Q: What is the target?

A: It is a response regulator from Haematobacter, or possibly one domain of it. The binder is a nanobody.

Q: These are the starting sequences, each numbered sequentially, with no antibody numbering scheme.

Target: MSSAISGKMLSGKNILIVEDEAILALDLTFAMEDMGASVIGPCHRLRRALEMLGKGQIDGAILDVDLAGEAVFPLADDLVLRHIPIVFHTGRHNSGELTRRYKGSAVCAKPTQPESVALTLAALIDNEVEIPPGFSGH

Nanobody: EVQLVESGGGLVQPGGSLRLSCVGSGRLDEYNLLGWYRQAPGQEPEFLARINFYGRTKYADSVKGRFTISRDLAKSTVYLQMDYLKPEDTAVYYCNAINLSLKEEAWGQGTQVTVSS

In silico complex, binder last:
Amino acid sequence: MSSAISGKMLSGKNILIVEDEAILALDLTFAMEDMGASVIGPCHRLRRALEMLGKGQIDGAILDVDLAGEAVFPLADDLVLRHIPIVFHTGRHNSGELTRRYKGSAVCAKPTQPESVALTLAALIDNEVEIPPGFSGH
Amino acid sequence: EVQLVESGGGLVQPGGSLRLSCVGSGRLDEYNLLGWYRQAPGQEPEFLARINFYGRTKYADSVKGRFTISRDLAKSTVYLQMDYLKPEDTAVYYCNAINLSLKEEAWGQGTQVTVSS
């Protein structure tokens, strides 16, 4: 599947995906690649994700808050120190808590379509955002 | 949910400069994207500039090199410095704030900029 317009939004970007559910990790990977990104990972465990931080350029990250019983915060803290945009992908009702702790990040509550997660991350990385539907001009 | 109020518009001669301000009623550091758009009568809205939380900026080709977006989050304010203004820059200018988590967007009511001899 290819989208010429959408596939340019993340062209040249390296995206870390940290997600322990294998099918969802694959779907997120395809969504990022369809937008032109290279995927780092997907990493299913926190330790592997932390190792990947030292190995190259990361332009954005998608983090599962519920990573196999592991707290994601050491990784998120490190990404913030590196000024790497984060989208949290969570099944919990903790969106406000996450955005207060990690200002600038975005939260996508599960279930959210992988394509929508990709668009959200692309917007954080300062790719083009369509004109919002609520604007009608005056 | 934040209320945005633009100011700084007015009448200016071609080649002149203006600085627009957009003040939020609440904290703008809770918004992922802050931006400026404009709309001339009978035209579709035009994206001008955007700044994300990390300070990265994006500009429309039509204003690149002439317009500069900036912000002061402590003052809940976004700015648009407009230099080398041309008659075709005449429009109502709107600021905008987007919270990507809540899918919320806020728009100001606009400030008129008129570039005329």
């Amino acid at each position: 599947m290819s989208s010429a317009i959408s596939g340019k939004m993340l062209s040249g970007k390296n995206i870390l995906i940290v997600e322990d559910e294998a099918i969802l990790a694959l779907d997120l990977t395809f969504a990022m690649e369809d937008m032109g990104a290279s995927v780092i990972g997907p990493c299913h465990r926190l330790r592997r994700a932390l190792e990947m931080l030292g190995k190259g350029q990361i332009d954005g990250a998608i983090l599962d808050v519920d990573l196999a019983g592991e707290a994601v915060f050491p990784l998120a803290d490190d990404l913030v120190l590196r000024h790497i945009p984060i989208v949290f992908h969570t099944g919990r009702h903790n969106s406000g808590e996450l955005t207060r702790r990690y200002k600038g990040s975005a939260v996508c509550a599960k279930p959210t379509q992988p394509e929508s997660v990709a668009l959200t991350l692309a917007a954080l990385i300062d790719n083009e955002v369509e004109i919002p539907p609520g604007f009608s001009g005056h | 949910e934040v209320q945005l109020v633009e100011s700084g518009g007015g009448l200016v001669q071609p080649g002149g400069s203006l600085r627009l301000s957009c003040v939020g009623s609440g904290r703008l550091d809770e918004y992922n994207l802050l931006g400026w758009y404009r709309q001339a009568p009978g035209q579709e809205p035009e994206f001008l500039a955007r700044i994300n939380f990390y300070g990265r900026t994006k500009y429309a080709d039509s204003v690149k090199g002439r317009f500069t977006i900036s912000r002061d989050l402590a003052k809940s304010t976004v700015y648009l410095q407009m230099d080398y203004l041309k008659p075709e820059d005449t429009a109502v200018y709107y600021c905008n704030a987007i919270n990507l988590s809540l899918k919320e967007e806020a728009w100001g009511q606009g400030t008129q900029v008129t570039v005329s001899s």

Where is the site?

A: It includes the target's K103 to V107 stretch, which runs from a loop into a strand, the helix carrying T120 and L124, and the tail from N127 to F135. All structures and binding effects here are computed rather than measured, and may be mistaken. Each mutant is compared with the template, the best design so far.

Q: What does F53L+Y54P do in CDR2?

A: It is predicted to impair binding. L53 keeps the contact F53 has with target G104 but loses target K103, and P54 gives up the tyrosine's contact with target P85. Binder N32 and N52 also lose hydrogen bonds to the target backbone. Smaller side chains and proline's constraint on the loop could both contribute.

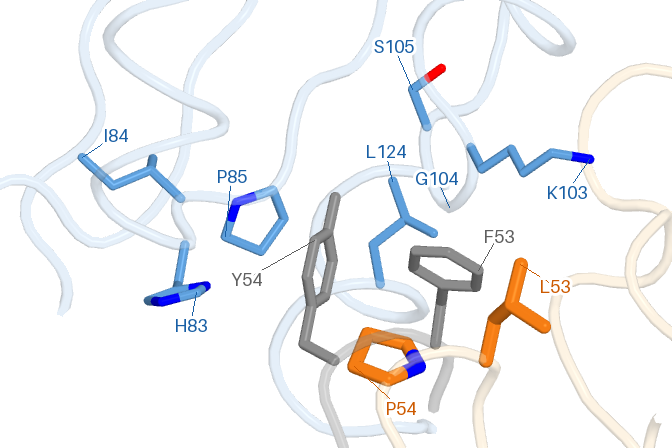
F53L+Y54P near target P85, K103 and G104, with old side chains gray, new ones orange and target residues blue. Dashes in these pictures mark polar contacts in a single prediction; a bond that most other predictions lack is treated as absent in the text.

Q: And N32W in CDR1?

A: This is expected to hurt badly. N32 hydrogen-bonds to the backbone of target G104 and S105 and rests against target L124. With tryptophan, no reliable bound arrangement emerges. The bulky ring probably cannot fit there or reproduce the amide's bonds.

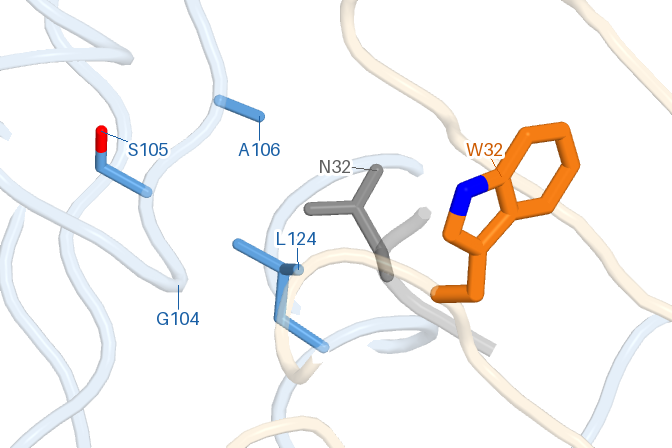
N32W beside target G104, S105 and L124.

Q: How does Y54R+I98L fare?

A: The pair is predicted to impair binding. In CDR2, position 54 trades target P85 for H83, while L98 in CDR3 only grazes target V129, as isoleucine does. Framework Y37 and Q39 gain contact with target F135, but binder N52 loses its bond to the target L124 backbone. Neither mutation can be singled out.

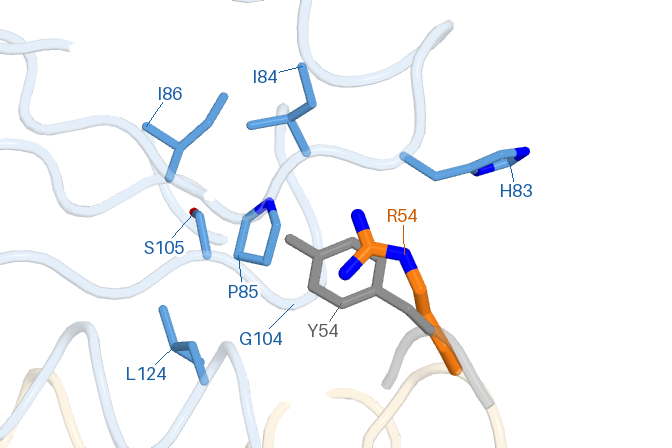
Y54R near target H83 and P85.

Q: What about L33F+R56K?

A: It is predicted to improve binding, and becomes the template. In CDR1, L33 only brushes target A123 and V129, whereas F33 lies against target L124, N127 and V129. In CDR2, R56 has only faint contacts, while K56 makes a backbone hydrogen bond with target N127. Binder I98 also settles against target V129, though some contacts go, including binder N52's bond to target L124. The larger ring plausibly fills a mostly hydrophobic gap, but either mutation could be responsible.

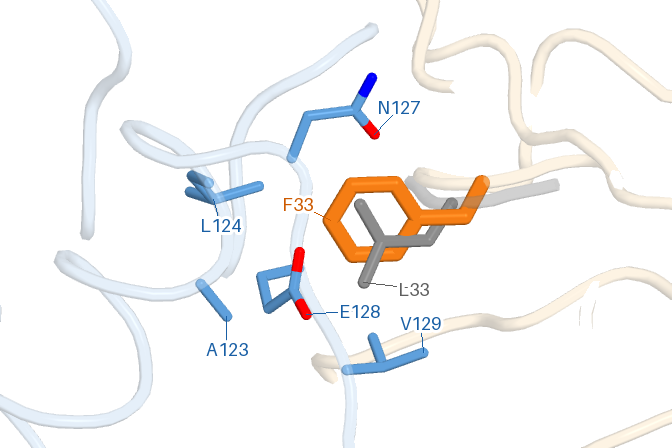
L33F among target L124, N127 and V129.

Q: What happens with E105N in CDR3?

A: Predicted binding is essentially unchanged, so the template keeps E105. Glutamate touches target P132, and the shorter asparagine only skims P132 and P133. That contact and the charge seem to matter little.

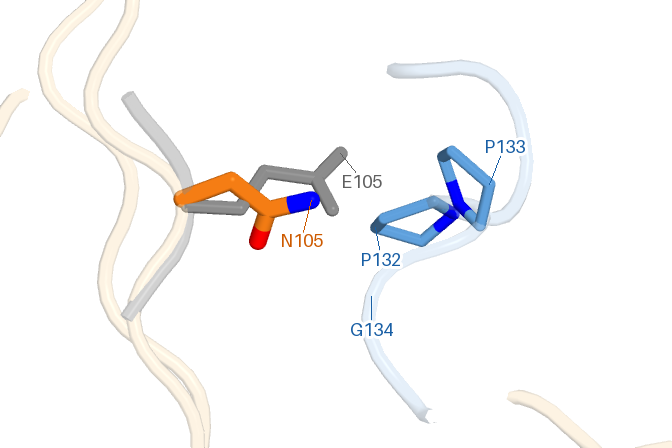
E105N beside target P132 and P133.

Q: And D29Y+I98D?

A: A large impairment of binding is predicted. In the template, CDR1's D29 forms a salt bridge with target K103, and I98 meets target V129. The mutant has no dependable pose. Losing the charge pair and putting a carboxylate beside a valine are both plausible causes.

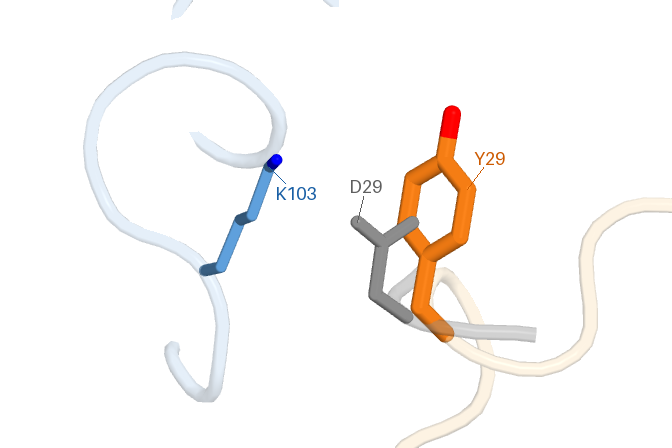
D29Y next to target K103.

Q: What does N32S do?

A: It is expected to hurt greatly. Serine loses the bonds to the backbone of target G104 and S105 and scarcely reaches target L124. It is polar but probably too short, and a new contact between binder S101 and target A106 does not compensate.

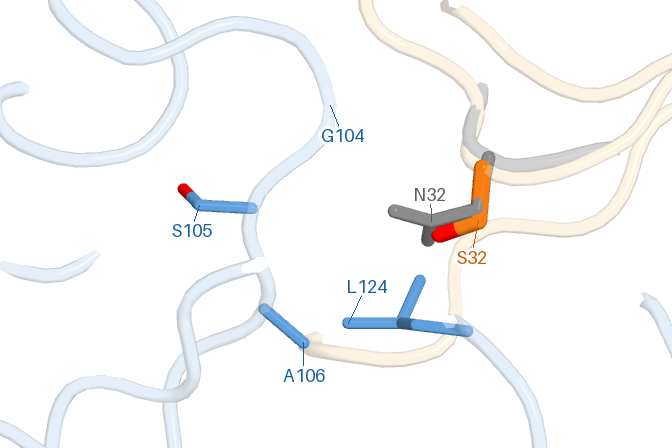
N32S with target G104, S105 and L124.

Q: How about F33D+S101W?

A: This is predicted to impair binding severely. Binder F33 normally covers target L124, N127 and V129, and S101 in CDR3 hydrogen-bonds to the target V107 backbone. The mutant cannot be placed with confidence. Aspartate suits a greasy patch poorly, and tryptophan may crowd the strand, but their effects cannot be separated.

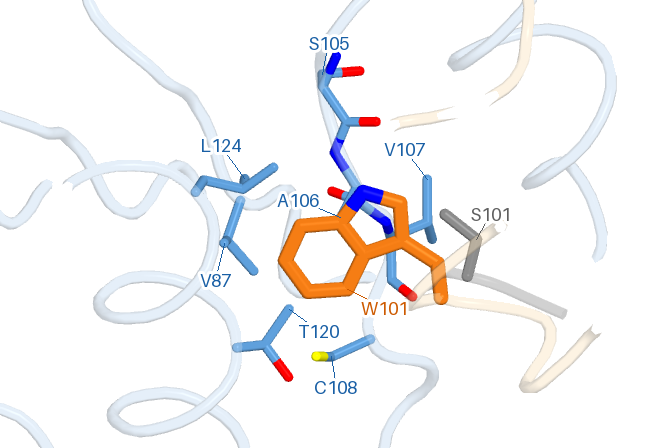
S101W near target A106 and V107, with the mutant laid onto the earlier design's pose.

Q: And R50F+S101D?

A: The pair is expected to hurt a great deal. R50 in CDR2 hydrogen-bonds to the target N127 backbone, which a phenylalanine side chain cannot do. Aspartate at 101 likewise replaces a hydroxyl with a charge beside target V107. No trustworthy pose is found, so these explanations are tentative.

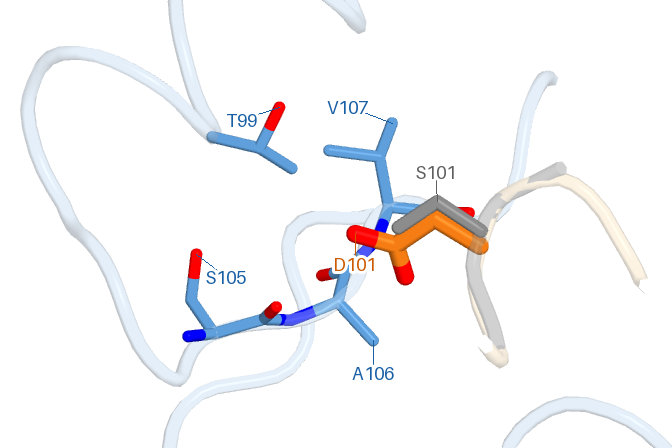
S101D near target T99 and V107, with the mutant overlaid on the earlier design's pose.

Q: What does S101N do on its own?

A: It is predicted to impair binding sharply. Asparagine keeps the bond to the target V107 backbone, adds one to target S105, and touches target T99 and A106, though it no longer packs against V107. The contacts do not readily explain so large a loss.

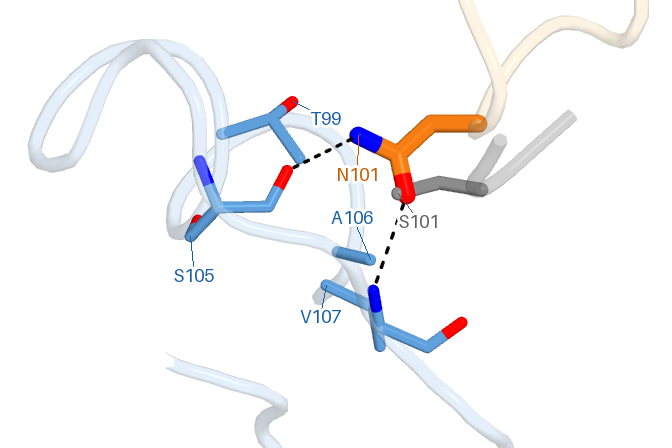
S101N among target T99, S105, A106 and V107.

Q: What about F53I+S101A?

A: These are expected to hurt badly. Isoleucine replaces the ring lying against target K103 and G104, and alanine removes the hydroxyl next to the target V107 backbone. The binding pose becomes uncertain, and either loss could be the cause.

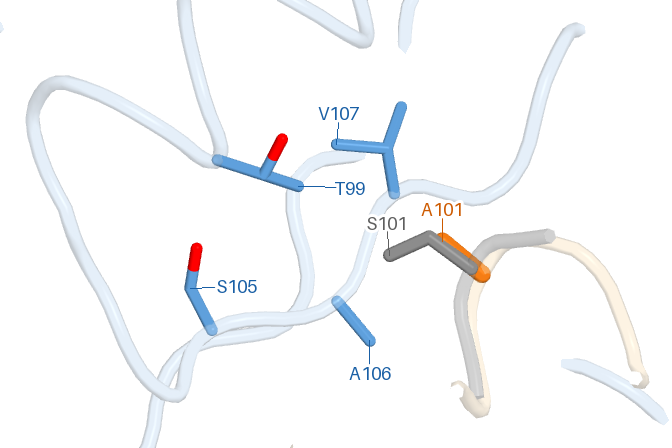
S101A beside target A106 and V107.

Q: And S101T?

A: It is predicted to improve binding, and joins F33 and K56 in the template. Threonine preserves serine's hydrogen bond and packing with target V107 and adds contact with target T99, although framework W107 loses target P132. Given the asparagine result, the position seems to suit a small hydroxyl side chain, with room for an extra methyl.

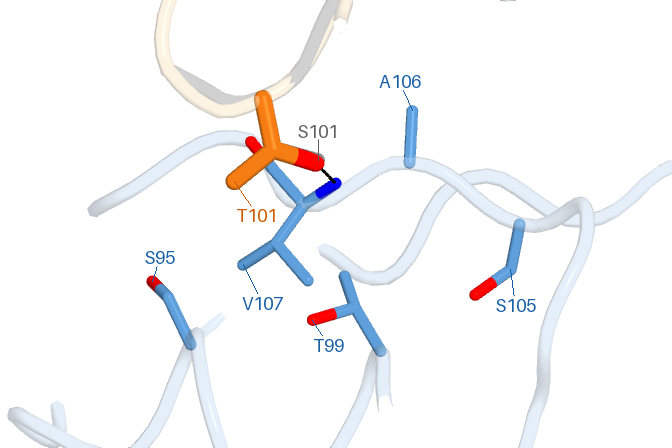
S101T between target T99 and V107.

Q: How does L100F fare in CDR3?

A: It is expected to hurt. Leucine sits against T120 and L124 on the target helix. Phenylalanine keeps L124 but exchanges T120 for A123, and binder K58 loses its bond to the target D126 backbone. The flat ring may fit this surface less well than a branched chain.

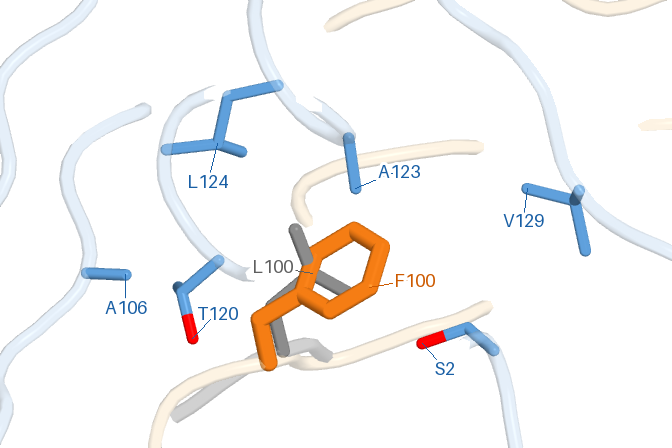
L100F against target T120, A123 and L124.

Q: What does D29Y+N32D do?

A: Binding is predicted to be heavily impaired. Y29 still touches target K103, but without the salt bridge. D32 remains against target L124 yet loses the bonds to the G104 and S105 backbone, perhaps because a carboxylate cannot donate hydrogen bonds as an amide does. Binder K58 also loses its hold on target D126 and N127. The mutations' separate shares are unknown.

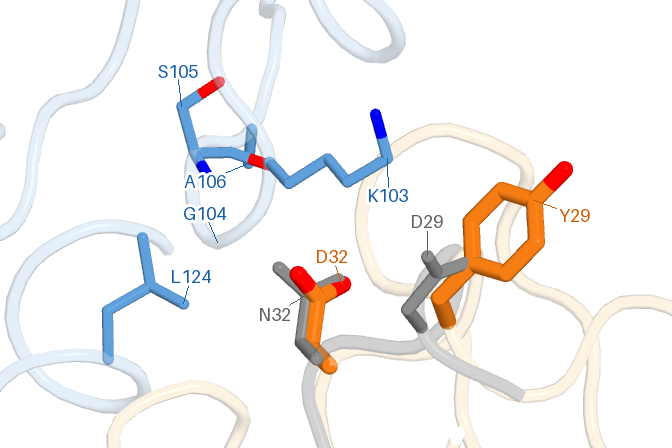
D29Y+N32D near target K103, G104, S105 and L124.

Q: And K56S?

A: It is expected to make no real difference, so K56 stays. The backbone hydrogen bond with target N127 survives, which suggests that lysine's length and charge are dispensable.

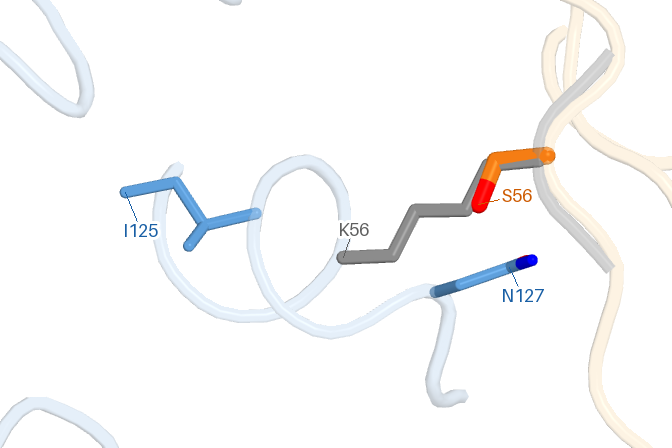
K56S near target I125 and N127.

Q: What about F33Y+L100G?

A: This is expected to hurt severely. Tyrosine adds a hydroxyl to the ring facing target L124, N127 and V129, while glycine removes the side chain that meets target T120 and L124. No convincing pose results. A buried hydroxyl, lost packing or a looser CDR3 could each contribute.

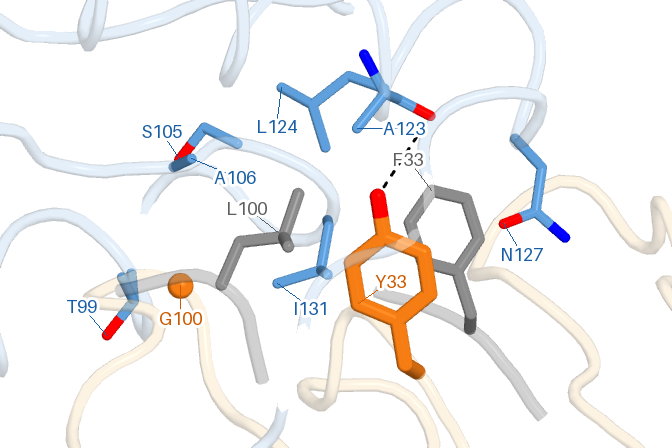
F33Y+L100G around target A123, L124 and N127.

Q: Which design is best overall?

A: The one carrying L33F+R56K+S101T. It is predicted to bind far better than the starting nanobody, with moderate confidence in the modelled interface.

Final sequence: EVQLVESGGGLVQPGGSLRLSCVGSGRLDEYNFLGWYRQAPGQEPEFLARINFYGKTKYADSVKGRFTISRDLAKSTVYLQMDYLKPEDTAVYYCNAINLTLKEEAWGQGTQVTVSS

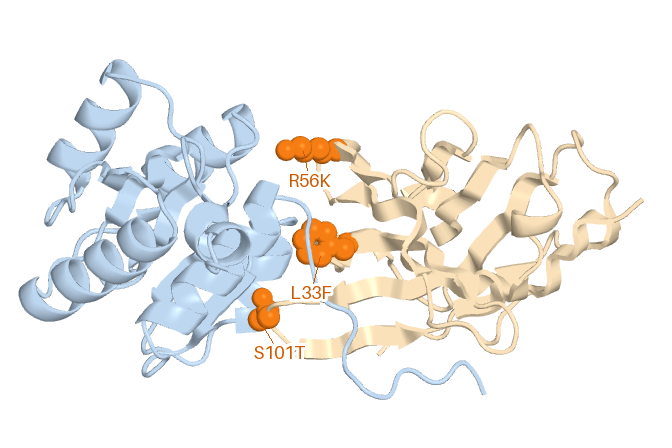
The final complex, with the target pale blue, the binder pale orange and the side chains that differ from the start shown as orange spheres.

Q: What does this target want from a binder?

A: The predictions favor small polar side chains matched to the target's exposed backbone: asparagine at binder position 32 for G104 and S105, and threonine, ahead of serine, at 101 for V107. Beside these they favor hydrophobic cover for target L124, with leucine at 100 and probably phenylalanine at 33.

Binder D29 pairing with target K103, R50 bonding to target N127, F53 against target K103 and G104, and I98 against target V129 also look worth keeping, though each is changed only alongside another mutation. Binder K58 forms a salt bridge with target E128, and framework P45, Y94 and W107 meet target F135, but these positions are untested. Binder positions 56 and 105 appear more tolerant.

The predictions disfavor enlarging or shortening binder N32, asparagine at 101 and phenylalanine at 100. Less certainly, they argue against aspartate facing the hydrophobic patch around target L124 and V129.